How does a small protein grip a surface that is oily in the middle and charged at the edges? The target, a Type I restriction modification DNA specificity domain-containing protein from Mycoplasmatota, poses this problem with leucine-rich helices flanked by lysines and arginines, beside a loop with exposed backbone. All structures and outcomes here come from computational prediction, and real binding may differ.

Target sequence: MISIFKPKIKKNTNAWEQEKFANIYQFASEGGTPSTSIKKYYENGTIPFIKVEDTVNKYIENGKYFITENGLINSSAWLAPENSIIFTNGATIGNVAINKIKTATKQGILGIIPKQKYDVEFIYYLLSSKNFQNEVNRKITIGTFAMITLSNLDKIKVNLPNYDIERAKISSLFSHLDSLITLHQRKLSSLKNLKNRLLDKMFCDEKSQFPSIRFKEFTNAWEQWKIGDMFSVGRGYVVPKKNIYSNRQGEYIYPIYSSQTVNDGLLGYYNKYLTTNSITWTTDGANAGTVFYRKGLFYATNVCGILSQKQFEPNIYLALALSRVSHKHVTKVGNPKLMNNAMANIDLQITSDIKEQSKISSLFYHLDSLITLHQRG

Starting minibinder: MTLEEFIKKFKNASEEEKQYLLEFFEELEERGIKFDSPEDLVDALAANGGYIDAEKFIVFLNVWAKS

The binder meets the site with helix 3, helix 4 and the loop between them. Each round mutates the best design so far and is judged against it. Mutations are always in the binder, and target residues are identified as such.

Q: In round 1, what happens to binding in the D53E, L61M, N62A variant?

A: It is predicted to stay put. In helix 4, M61 settles against target L194 and L367, which leucine only brushed, but A62 cannot keep asparagine's hydrogen bond to target H366. Loop residue 53 grazes target K216 either way. Gains and losses may cancel, and the starting design stays.

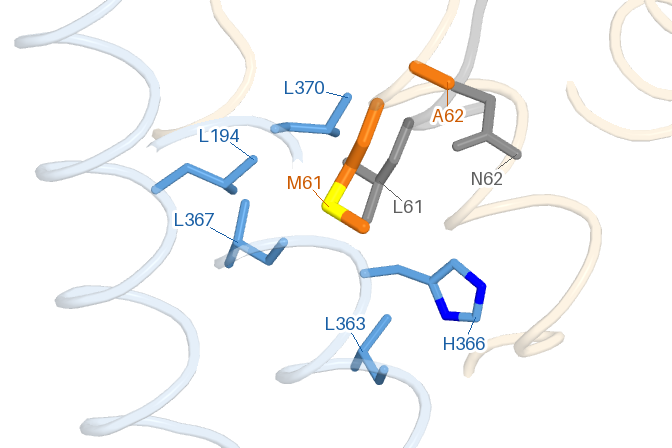
L61M and N62A near target L194, H366 and L367, with old side chains in gray, new ones in orange and target residues in blue. Dashes in these pictures mark polar contacts in a single prediction; a bond that most other predictions lack is treated as absent in the text.

Q: In round 2, suppose someone swapped in Y20K and L61I. Would that be an upgrade for binding?

A: Yes, a predicted upgrade, and both are carried forward. I61 rests on target L194 and L367, and binder W64 now reaches that L194 too. Branched, nonpolar isoleucine plausibly fits this leucine patch more snugly. Position 20, in helix 2, has no lasting target contact, though an indirect contribution remains possible.

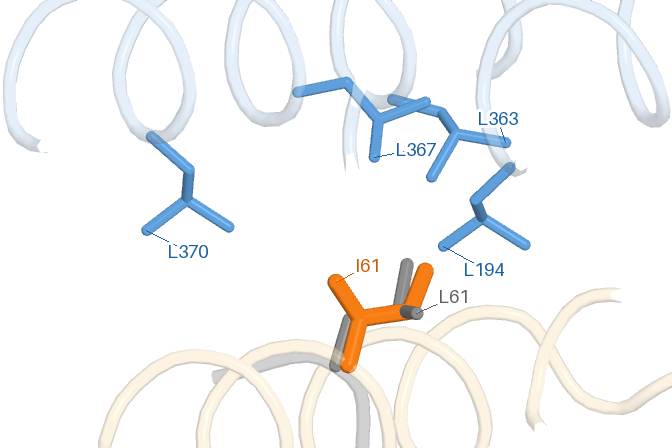
L61I among target L194, L363, L367 and L370.

Q: In round 3, should Y51V and A65M be avoided?

A: Not necessarily; the pair is predicted to be neutral and is not kept. In the loop, V51 retains target K216 but lets go of R214. In helix 4, M65 trades alanine's contact with target L370 for K187, L191 and H374, while binder W64 loses its backbone hydrogen bond to that K187. The longer side chain seems to rearrange contacts without profit.

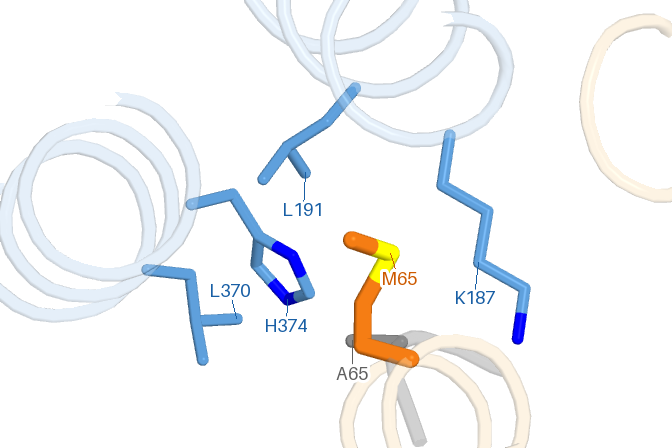
A65M with target K187, L191, L370 and H374.

Q: In round 4, are A54E, N62D and A65L harmful or helpful to the complex?

A: Harmful, by prediction, so they are dropped. The new contacts in helix 4 look attractive: E54 forms a salt bridge with target K359, D62 still hydrogen-bonds to target H366, and L65 spreads onto target K187 and L191. However, binder W64 slips off target L191 and L194, and binder L45 off target I213. Those nonpolar losses may outweigh the additions.

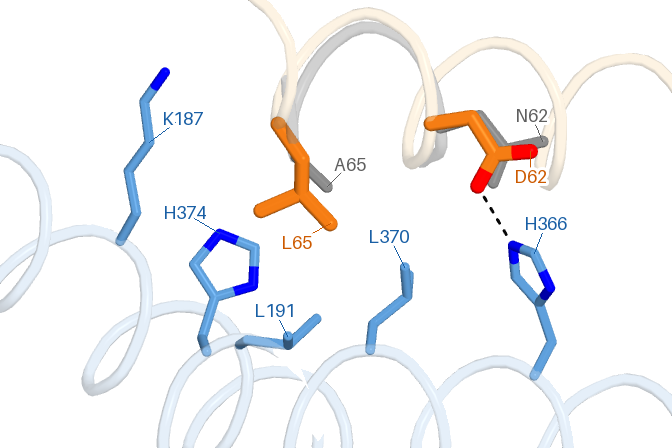
A65L and N62D with target K187, L191, H366, L370 and H374.

Q: In round 5, what happens to binding with F57L, I58L and I61V?

A: It is expected to go down, and the set is discarded. Phenylalanine 57 lay against target L198 and L363, which leucine hardly reaches. V61, a carbon shorter than isoleucine, loses target L367. L58 sits closer to target L363 and H366, but apparently cannot make up for thinner coverage by its helix 4 neighbours.

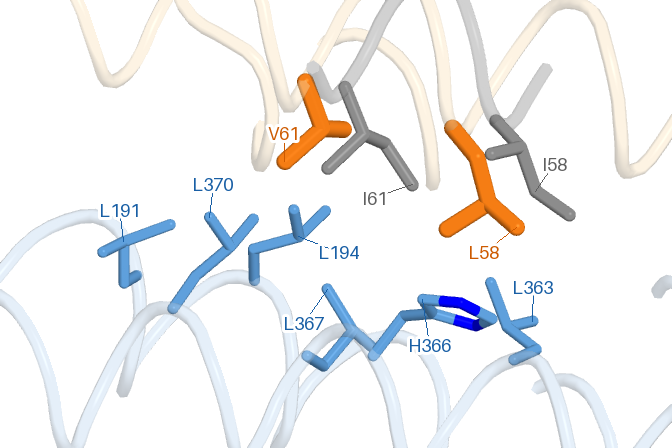
I61V and I58L near target L194, L363, H366 and L367.

Q: In round 6, would swapping in S14T and V59A be an upgrade?

A: No, the prediction is more of a wash, and neither is adopted. Loop position 14 and helix 4 position 59 make no sustained contact with the target before or after, which fits the lack of change.

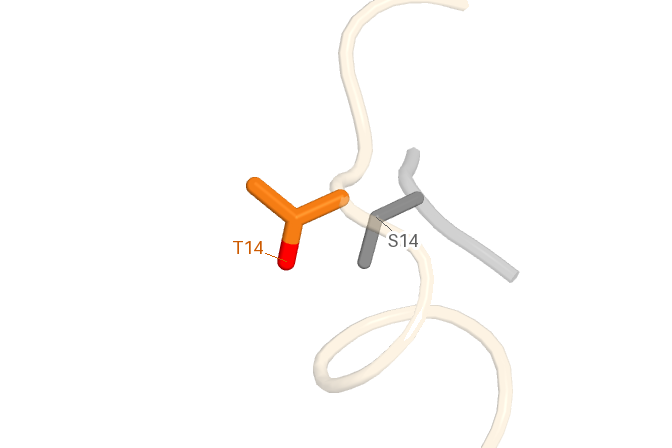
S14T, with no target residue near enough to be drawn.

Q: In round 7, should E27D, K56Q and V59A be avoided?

A: No, together they boost predicted binding, and all three join the best design so far. The contacts do not explain it: shortening residue 27 in helix 2 removes a salt bridge to target K216, and residues 56 and 59 have no stable target contact. K56 lay near that lysine in the starting design, so removing its positive charge might ease repulsion. V59A brought no gain in round 6, which points tentatively to the other two.

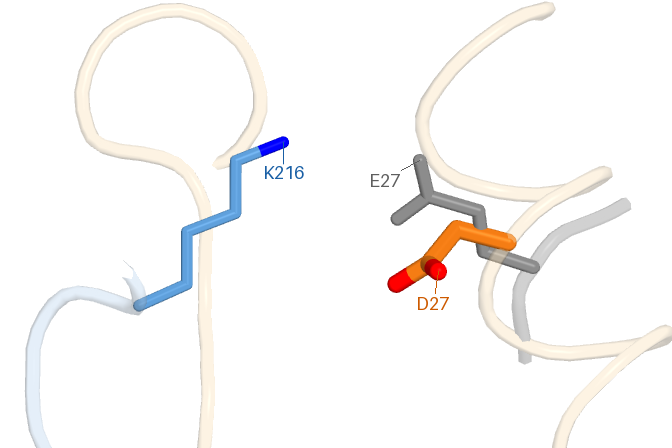
E27D and target K216.

Q: In round 8, are A46L, A54S and N62S harmful or helpful?

A: Harmful in the model, and they are left out. In helix 3, L46 adds target S212 to alanine's contacts, but binder V42 loses target L198 and K201, and binder L45 loses target I213. The larger residue may prop the helix away. S54 gains a hydrogen bond to target K359, while S62 gives up the one to target H366.

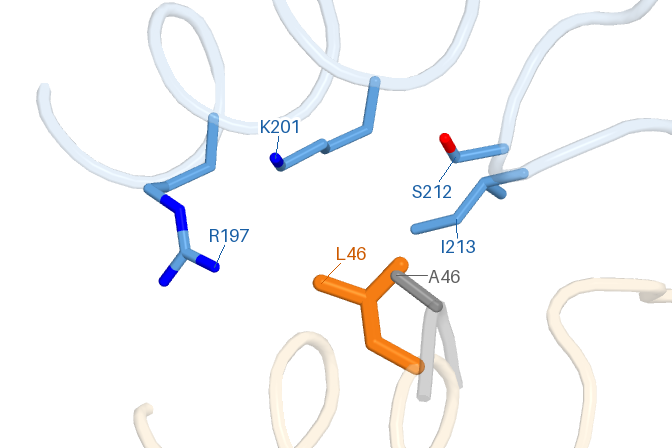
A46L beside target R197, K201, S212 and I213.

Q: In round 9, what happens to binding in the Y51H, A54K variant?

A: Predicted binding holds level, so the best design so far stands. H51 leans on target K216 as tyrosine did. K54 keeps target F215, touches K359 and hydrogen-bonds to S362. Placing one lysine beside another may offset the benefit of that bond.

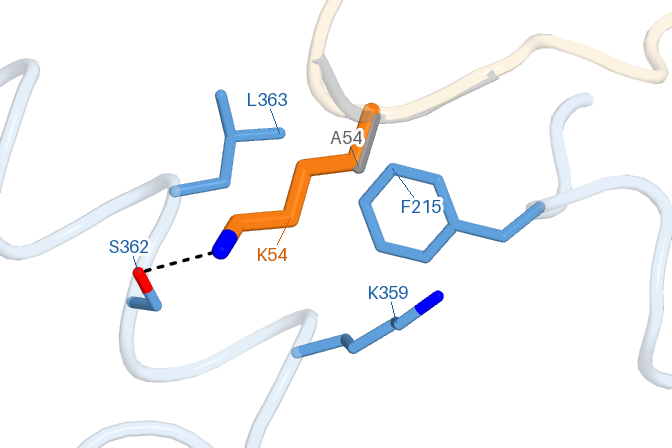
A54K with target F215, K359, S362 and L363.

Q: In round 10, suppose someone swapped in V42D, D53Y and F57I. Would that be an upgrade?

A: No, a large predicted downgrade, and it is rejected. The model cannot place this binder reliably, so its contacts are unknown. V42 had nestled among target R197, L198, K201 and I213, where aspartate would probably bury a charge against nonpolar atoms. F57I also removes the ring covering target L198 and L363, and D53Y changes a loop contact with target K216. Their shares cannot be separated.

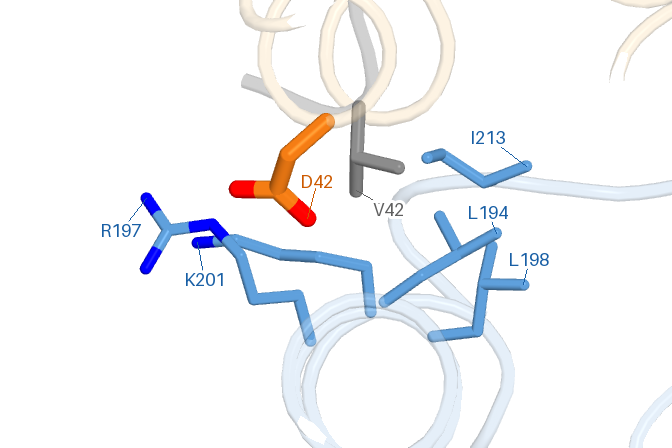
V42D, laid onto the earlier design's pose, among target L194, R197, L198, K201 and I213.

Q: In round 11, should D43Y, Y51D and A54F be avoided?

A: Not necessarily; they are computed to be neutral and are not retained. Y43 replaces a salt bridge to target R197 with packing on R197 and K201, and binder D40 takes over the bridge, perhaps cushioning the loss. D51 still touches target K216. F54 extends from target F215 to K359, S362 and L363 without net benefit.

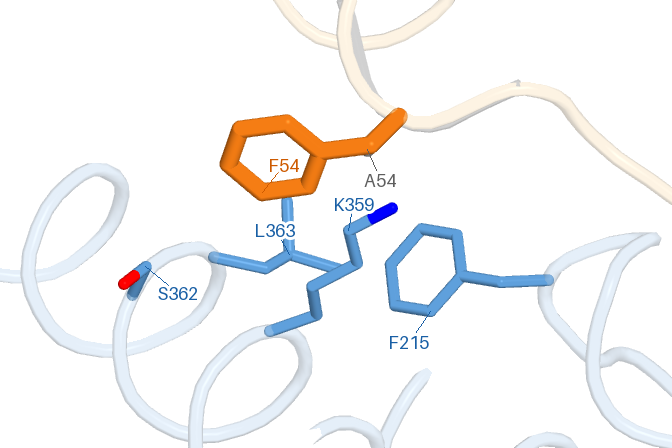
A54F against target F215, K359, S362 and L363.

Q: In round 12, are K9L, L21A and F57Y harmful or helpful?

A: Helpful, the prediction says, and all three are kept. Y57 covers target L198 and L363 just as phenylalanine did, while positions 9 and 21, in helices 1 and 2, stay off the interface. Binder P38 gains contact with target L194, and binder E39 with target S190 and N193, although binder W64 leaves L194. Helix 3 may be better seated, but no single mutation can be credited.

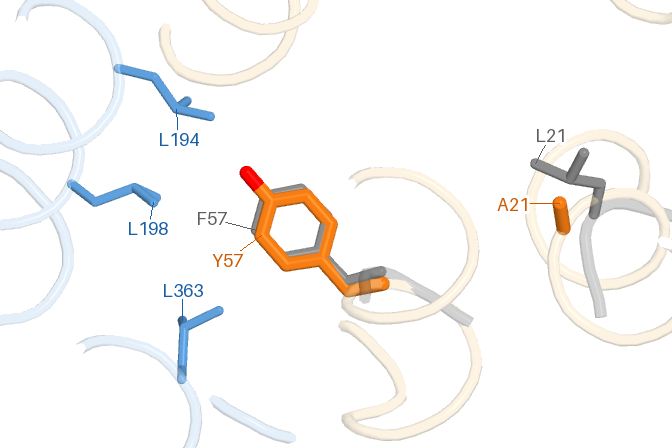
F57Y and L21A, with target L194, L198 and L363.

Q: In round 13, what happens to binding with G50Y, W64M and A65I?

A: It is predicted to fall sharply, and the variant is set aside. G50 made a backbone-to-backbone hydrogen bond with target R214, which Y50 merely skims. Glycine can adopt loop angles that other residues resist. M64 loses tryptophan's broad hold on target K187, S190 and L191, and I65 only partly fills in, at K187 and L191. Either loss could be costly.

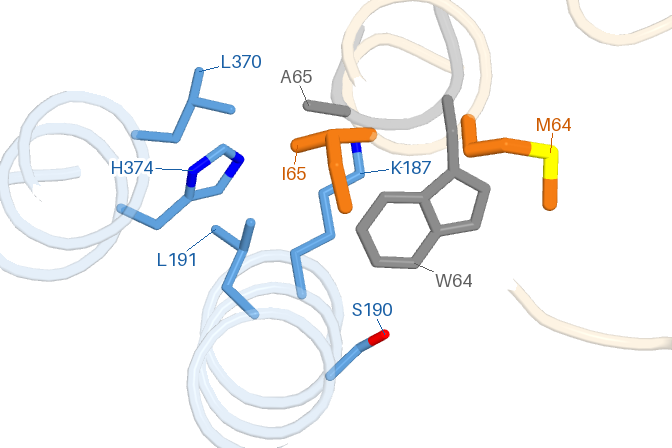
A65I and W64M near target K187, S190, L191 and L370.

Q: In round 14, would swapping in D27Q, G50F and Y57F be an upgrade?

A: No, a steep downgrade is predicted, and none is kept. Residue 27 stays clear of the target, and F57 retains target L198 and L363, as it did in earlier designs. F50 loses the backbone bond to target R214, and binder W64 comes off target S190 and L191. Replacing glycine is the likeliest cause, as it echoes round 13.

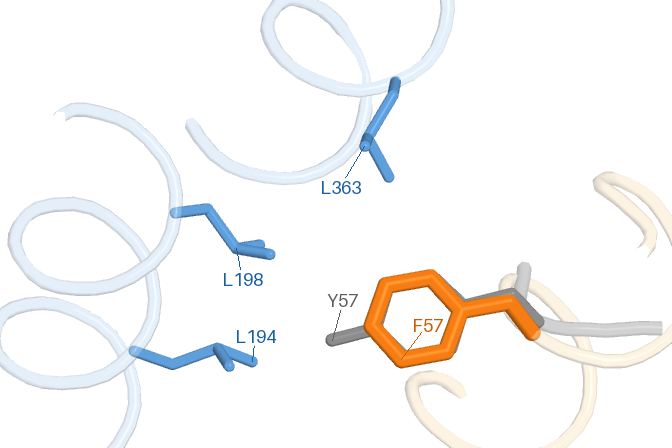
Y57F beside target L194, L198 and L363.

Q: In round 15, should E39L, V42I and D43A be avoided?

A: Yes, as a set they lower predicted binding and are not adopted. L39 loses glutamate's hydrogen bond to target S190, and A43 loses the salt bridge to target R197. I42 adds target L194 to valine's contacts. Extra nonpolar surface appears a poor exchange for the acids of helix 3 along this polar edge.

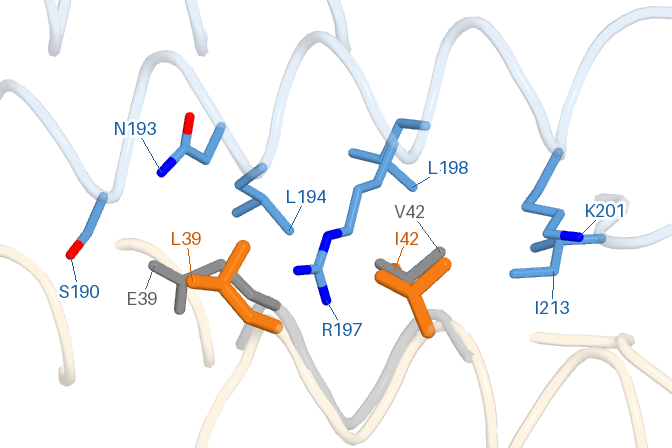
V42I and E39L near target S190, L194, R197 and L198.

Q: In round 16, are G50Y, Y51Q and I52D harmful or helpful?

A: Very harmful by prediction, with no trustworthy bound structure, so they are dropped. I52 had lain against target I213 and F215 while its backbone paired with R214 and K216, and aspartate is ill suited to that oily spot. The glycine is gone too. Position 51 has tolerated several replacements, making Y51Q the least likely culprit.

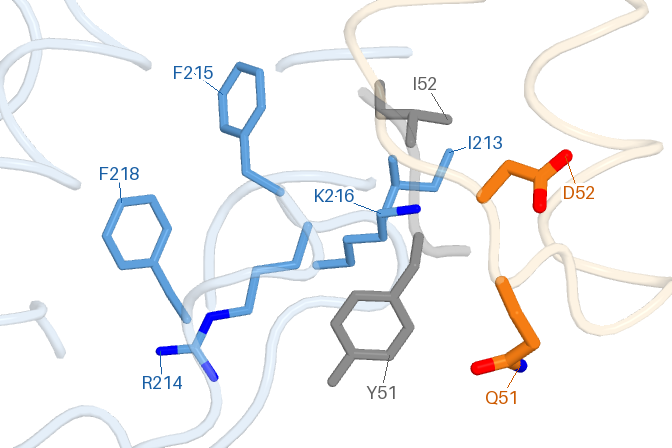
I52D and Y51Q along target I213, R214, F215 and K216.

The best design overall comes from round 12 and carries K9L, Y20K, L21A, E27D, K56Q, F57Y, V59A and L61I. It is predicted to bind far better than the start, with a confidently modelled interface.

Final sequence: MTLEEFIKLFKNASEEEKQKALEFFEDLEERGIKFDSPEDLVDALAANGGYIDAEQYIAFINVWAKS

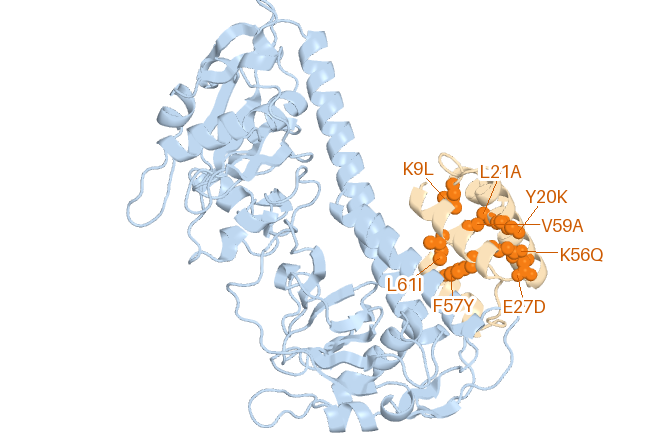
The final complex, with the target in pale blue, the binder in pale orange and side chains that differ from the start as orange spheres.

What does this target want? Most mutations came in groups, so the advice for each position is an inference. The predictions favor nonpolar coverage of the target's leucines by binder V42, an aromatic ring at 57, isoleucine at 61 and tryptophan at 64. In the binder's loop, they favor glycine at 50 and nonpolar I52, which pair with the target backbone at R214 and K216. Around the edge, they favor binder E39, D43 and N62 as polar partners for target S190, R197 and H366.

Binder positions 51 and 54 accept some variety, while enlarging the alanines at 46 and 65 brings no predicted gain. The predictions argue against bulky residues at 50, acids at 42 or 52, smaller side chains at 57, 61 or 64, and new contacts that displace existing packing.